Designing a minibinder against a Corynebacterium CHY-type domain-containing protein

A site that mixes charged, polar and oily groups poses a chemical problem: covering it displaces water, and any polar group buried along the way needs a new partner. Here a 94-residue minibinder meets such a site on a CHY-type domain-containing protein from Corynebacterium. All structures and outcomes are computed, and none has been tested experimentally.

Target: MRGVAVDKQGRCSHYNSQRDVVANRCATCGTWWACYRCHDELADHPFGRMPLGELAAMCGVCGHEMTYAQYSARPQCPGCGHPFNPGCSLHAHLYFEVD

Starting binder: LIKEFIRVQDKVRRLSKKKREELKKLLREATIANVKGLTEQEIRNMADDFLEYIIPSPREKLGRRIEFLINNSQVFTYKLLSDFLKAIKIVINQ

Computed backbone of the complex, before any changes:
């Protein structure tokens, strides 16, 4: 997992509340990123949005990987139950091919 | 509702730094009034992230992006989005 000042559970300098534990995979470089702002600061390419059928989100608490549908279906990790940030819908168009 | 967000987008893009900060304050207040259980940081991020959702969105995609929030978020209810729109109108009409 890459990012700016990333902790062991995927919180970064941009999003570091207890619920900010979801990493996203860039389709261009294949790397897991703590957030899109981390990618904008460190990468040399635009964030590659993932197709909806691919494993594209990961819970940083337990490492459970998810499709967008699995990630968006519940307000917590289906693997470990850790709650997710409820504002994630504002970022879906940045990480996934939802539009 | 959706058409009104499209109608105001250019004026939001043109807000001065001072007016943008005033808008963020009003968006945080609307978030607190409508959404329970958020930390102070989550409230600030909600307001900031909403502006980052609206401002750079291509005009032809903004309608679908607002519709996406309505259809896919438990947080972005019609009430919250209506209050966000009111906050925008207050600031752009000053």
């Amino acid at each position: 997992m890459r990012g700016v000042a990333v902790d062991k559970q995927g919180r970064c300098s941009h999003y570091n509340s207890q619920r900010d534990v979801v990493a996203n995979r860039c389709a261009t470089c294949g790397t897991w990123w703590a957030c899109y702002r981390c990618h904008d600061e460190l990468a040399d390419h635009p964030f590659g949005r993932m197709p909806l059928g691919e494993l594209a989100a990961m819970c940083g608490v337990c490492g459970h990987e998810m499709t967008y549908a699995q990630y968006s279906a519940r307000p917590q990790c289906p693997g470990c139950g850790h709650p997710f940030n409820p504002g994630c819908s504002l970022h879906a168009h940045l990480y996934f091919e939802v539009d | 509702l959706i058409k009104e967000f499209i109608r105001v987008q250019d004026k939001v893009r043109r807000l001065s730094k001072k007016k943008r900060e005033e808008l963020k304050k009003l968006l945080r207040e609307a978030t607190i009034a409508n959404v329970k259980g958020l930390t102070e940081q989550e409230i600030r991020n909600m307001a900031d992230d909403f502006l980052e959702y609206i401002i750079p969105s291509p005009r032809e995609k903004l309608g679908r992006r607002i519709e996406f929030l309505i259809n896919n978020s438990q947080v972005f209810t019609y009430k919250l989005l209506s209050d966000f729109l009111k906050a925008i109108k207050i600031v752009i009409n000053q």

Each variant changes the running best, initially the starting binder.

What does E42Q+D49W+F68M do? Prediction: computed binding goes down sharply. Originally, binder E42 pairs with target R19, F68 lies against target S89, A92 and V98, and D49 hydrogen-bonds to target Y15 and H91 while pairing with R37. Losing both acids may be costly, but the variant has no reliable pose to interpret.

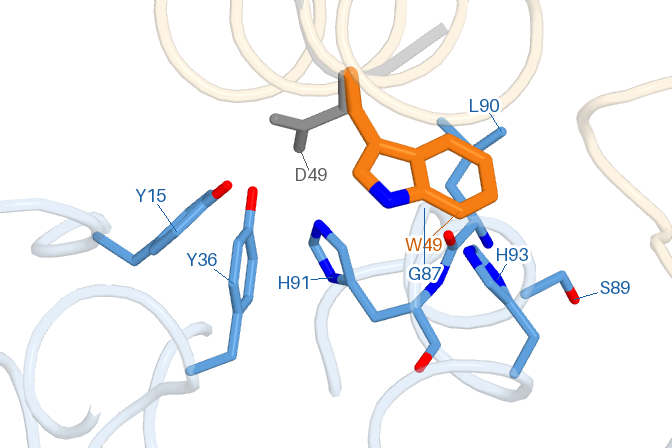
D49W overlaid on the earlier pose near target Y15, L90 and H91, with the old side chain gray, the new orange and target residues blue. Each close-up shows one of several predicted models, with close polar atoms joined by dashes; some don't hold up in repeat predictions, and the text doesn't count them.

How does P56K+F68L+N72T fare? Prediction: it comes out ahead and becomes the running best. The smaller binder L68 keeps only target V98, T72 gives up a backbone hydrogen bond to target S89, and position 56 makes no lasting contact either way. Binder F50 now meets target L90, suggesting a better fit, though no single change can take the credit.

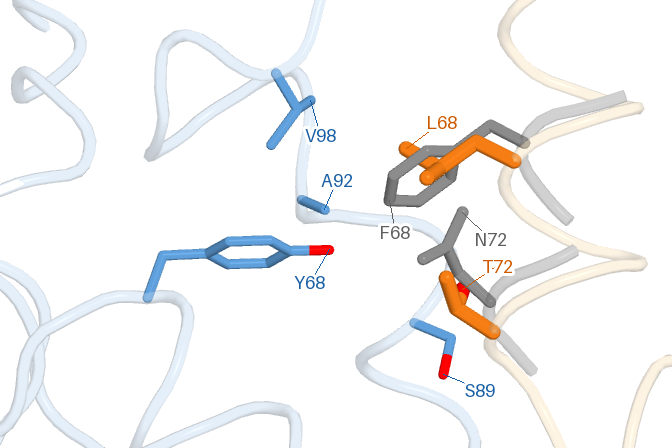
F68L and N72T beside target Y68, S89, A92 and V98.

What follows from D49L+Y53D+R64K? Prediction: it falls far behind, with no dependable pose. Leucine cannot supply binder D49's polar bonds, and aspartate replaces a ring resting on target L90 and H93. Either loss seems likelier to matter than that of binder R64, which only grazes target D99.

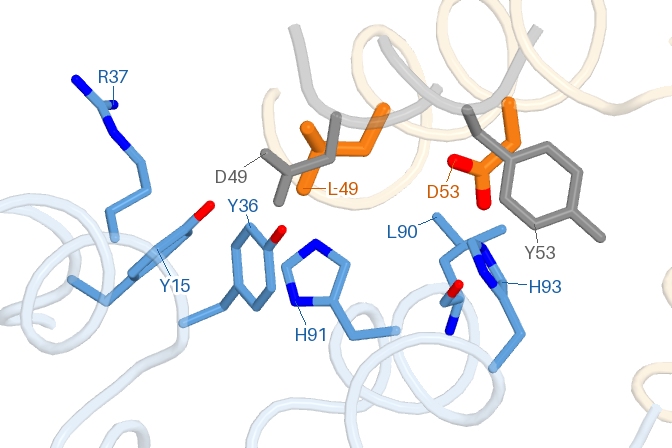
D49L and Y53D among target Y15, R37, L90, H91 and H93.

What about N45S+E52D+L69F? Prediction: computed binding drops steeply. Binder S45 trades contact with target Y15 for a hydrogen bond to N85, and F69 keeps target L90 but loses S89. Binder D52, still acidic but apparently too short, loses glutamate's hydrogen bond to target Y36 and salt bridge to R37.

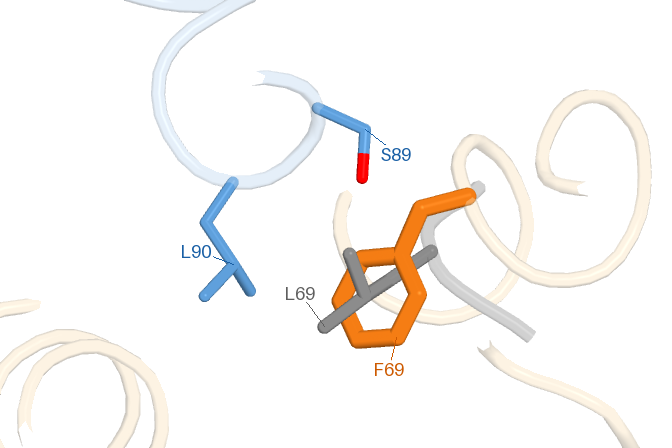
L69F beside target S89 and L90.

What happens with Y53F? Prediction: modelled binding is stronger, and the change is kept. The ring still rests on target L90 and H93, while binder M46 gains contact with target G87 and binder S73 hydrogen-bonds to target S89. The tyrosine hydroxyl has no evident partner on the target, so removing it may make the ring easier to bury.

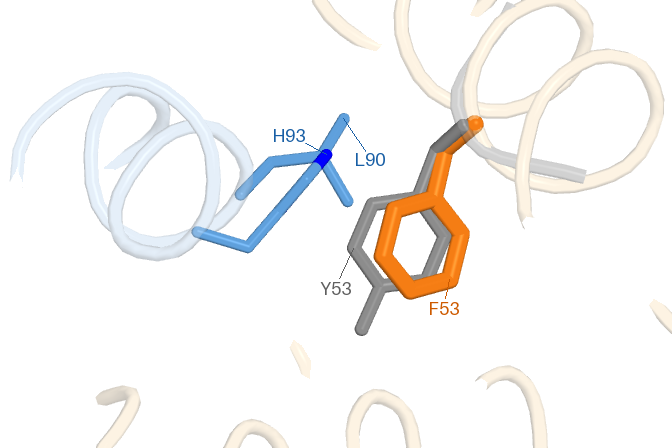
Y53F beside target L90 and H93.

Where does L69V+S73K+V75L land? Prediction: far behind the running best. Binder V69 and L75 retain target L90 and P86, respectively. Binder K73 loses serine's hydrogen bond to target S89 and instead meets target S72 and A73, while binder F76 leaves target G87. The binder's loop may be settling less favorably.

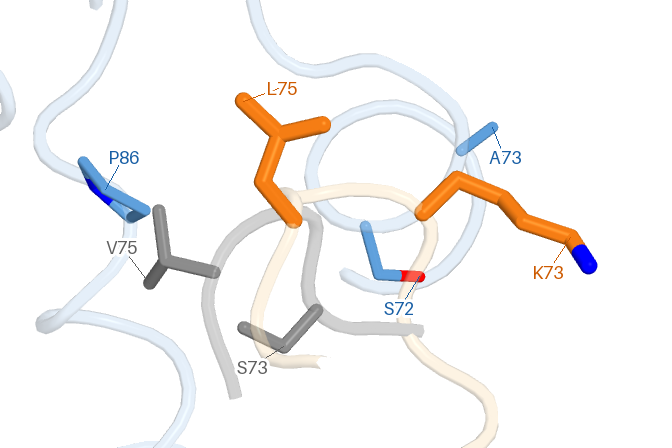
S73K and V75L near target S72, A73 and P86, with the old binder overlaid on the new pose.

How does D49Y compare? Prediction: expected binding is much weaker. Tyrosine touches target Y15, G87, L90 and H91, but forfeits aspartate's hydrogen bonds to Y15 and H91 and its salt bridge to R37. Covering more surface apparently cannot replace well-placed polar bonds.

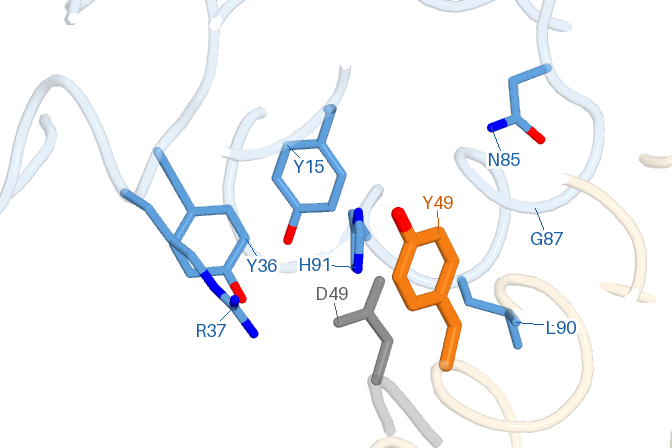
D49Y among target Y15, R37, G87, L90 and H91.

What does N45V do? Prediction: computed binding is about level, and the change is not kept. Valine leans on target Y15 as asparagine does, suggesting that this contact does not need an amide.

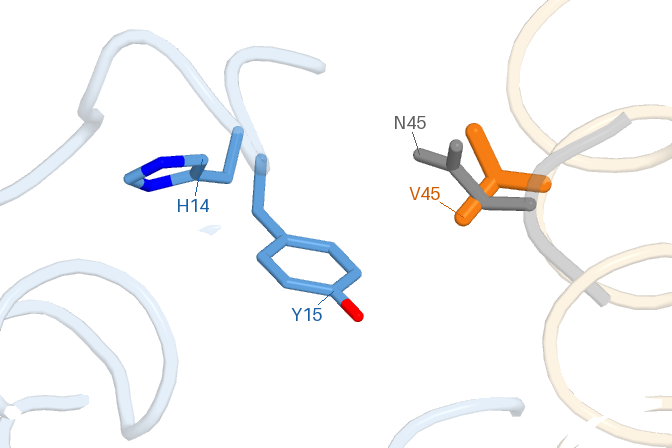
N45V beside target H14 and Y15.

And L69M? Prediction: computed binding goes down. Methionine still touches target L90, but binder E52 and S73 lose their hydrogen bonds to target Y36 and S89. Branched leucine may hold the surrounding interface in place better than flexible methionine.

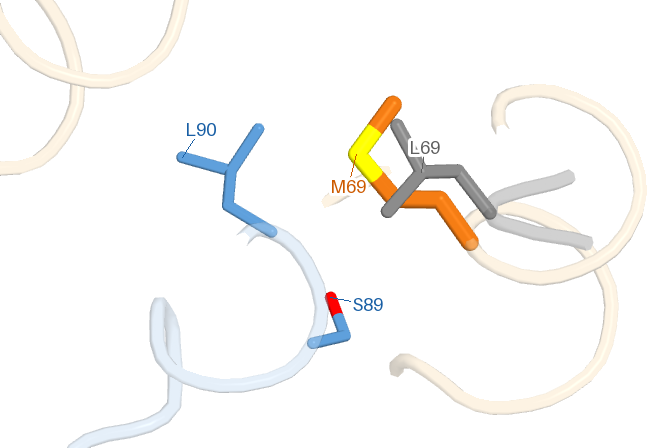
L69M near target S89 and L90.

What comes of V12A+T31I+I54V? Prediction: it comes out ahead, and all three changes carry forward. None of these positions touches the target consistently, before or after. Binder L38 gains target P86, and binder L69 and F76 gain target S89, while the contacts of binder M46 and S73 lapse. Altered packing within the binder is possible, but direct contacts do not explain the gain.

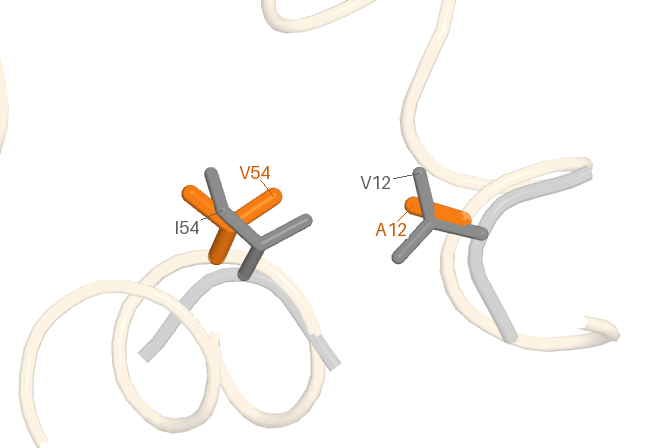
V12A and I54V, with no target residue near enough to draw.

How does R65M fare? Prediction: modelled binding is far weaker. Methionine preserves the contact with target H93 but cannot form arginine's salt bridge to target D99. The positive charge therefore appears to be a major part of this position's contribution.

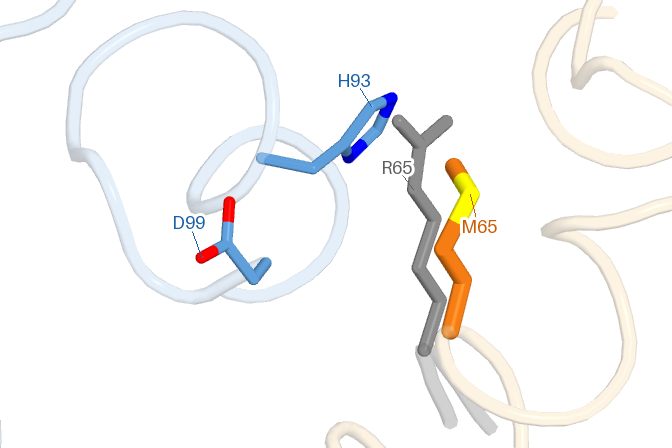
R65M beside target H93 and D99.

What happens with F53D+L68M+F76I? Prediction: it trails by a wide margin. Binder D53 hydrogen-bonds to target H93 but leaves L90, binder I76 keeps L90 but loses target G87 and S89, and M68 retains target V98. Removing both rings probably leaves this patch poorly covered.

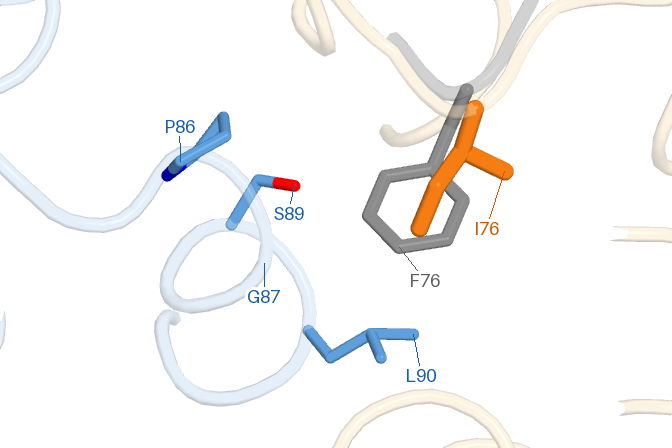
F76I near target P86, G87, S89 and L90.

What about L38V+E42Q+R64K? Prediction: computed binding falls sharply. The shorter binder V38 loses target P86, while K64 touches target D99. Neutral Q42 stays against target S17 but loses the hydrogen bond to it and the salt bridge to target R19. Binder G37's backbone also releases R19, so loosening at this end is a plausible cause.

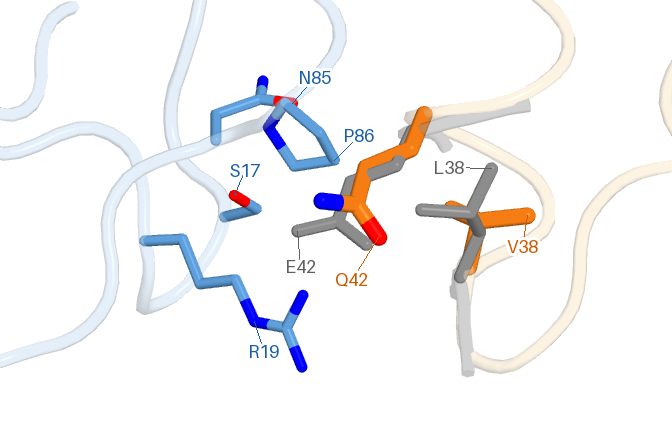
E42Q and L38V near target S17, R19, N85 and P86.

Where does N45E+E52Y+R64K land? Prediction: it comes out behind. Binder E45 hydrogen-bonds to target N85 but brings negative charge close to target D20. Binder Y52 merely brushes target Y36 and cannot pair with R37, while K64 again meets target D99. Repulsion and the lost salt bridge could both contribute.

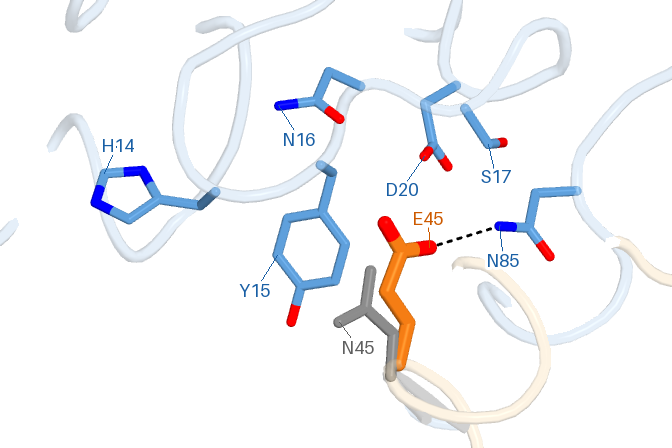
N45E among target Y15, D20 and N85.

What does F76N do? Prediction: expected binding weakens greatly. Phenylalanine spans target G87, S89 and L90, whereas the small, polar asparagine finds no lasting partner. This stretch seems to suit a broad hydrophobic side chain.

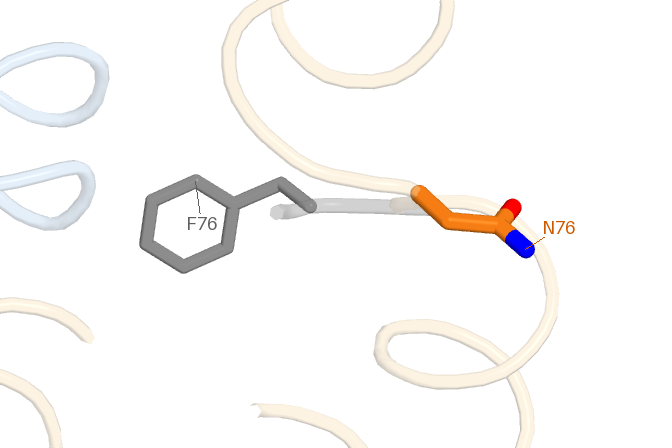
F76N with the old binder overlaid on the new pose and no target residue near enough to draw.

How does I43T+L68F+T72N compare? Prediction: it ends up far behind. Binder F68 regains target A92, but neither N72 nor T43 holds a contact, and binder D49 loses its hydrogen bond to target H91. Undoing two earlier changes may hurt, as may making position 43 polar; their effects cannot be separated.

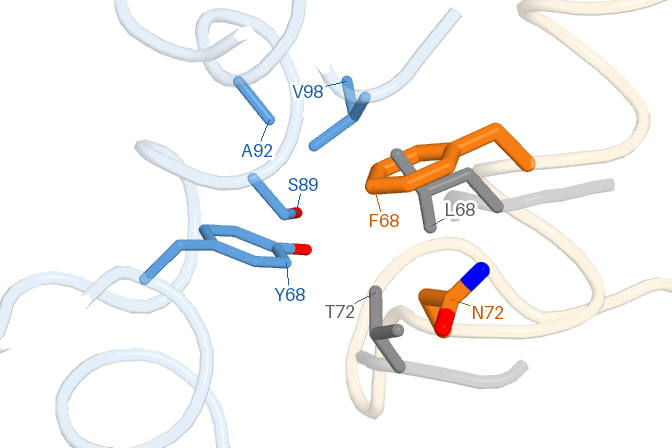
L68F and T72N beside target Y68, S89, A92 and V98.

What follows from E42S+D49E+S73T? Prediction: computed binding goes down steeply. The pose shifts, with binder S42 hydrogen-bonding to target D20 and the backbone of N16 and S17, and T73 grazing target P75. The longer binder E49 still bonds to target Y15 and H91. However, positions 42 and 49 lose their salt bridges to target R19 and R37, which may outweigh the new bonds.

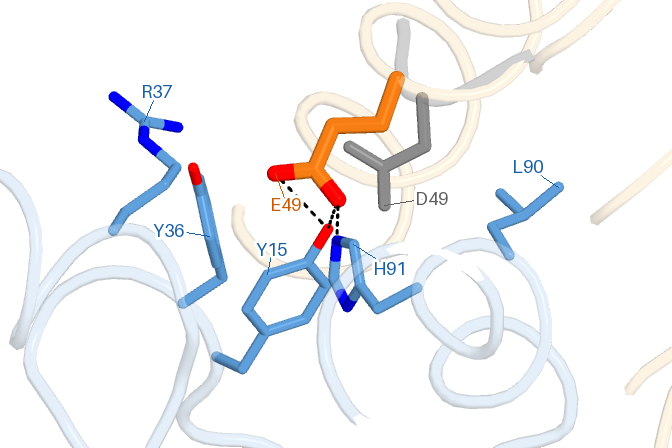
D49E among target Y15, R37 and H91.

The overall best is V12A+T31I+Y53F+I54V+P56K+F68L+N72T, with a confidently modelled interface and predicted binding far stronger than at the start.

Final binder: LIKEFIRVQDKARRLSKKKREELKKLLREAIIANVKGLTEQEIRNMADDFLEFVIKSPREKLGRRIELLINTSQVFTYKLLSDFLKAIKIVINQ

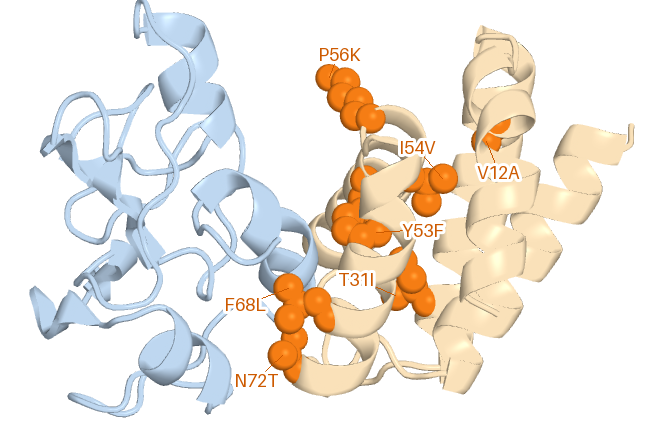
The final complex, with the target pale blue, the binder pale orange and side chains that differ from the start as orange spheres.

The predictions favor a binder that matches the target in both charge and reach. That means glutamate at 42 for target S17 and R19, aspartate at 49 for target Y15, R37 and H91, glutamate at 52 for target Y36 and R37, and arginine at 65 for target D99. Single changes support binder D49 and R65, while the case for E42 and E52 rests on combined changes.

They also favor hydrophobic cover: binder F50, F53, L69 and F76 around target L90, binder L38 and V75 on target P86, and binder L68 on target V98. Binder position 45 accepts asparagine or valine. For stronger predicted binding, avoid neutralizing the salt bridges or replacing the rings at 53 and 76 with small polar groups, and be wary of altering an acid's length or the shape of the leucine at 69.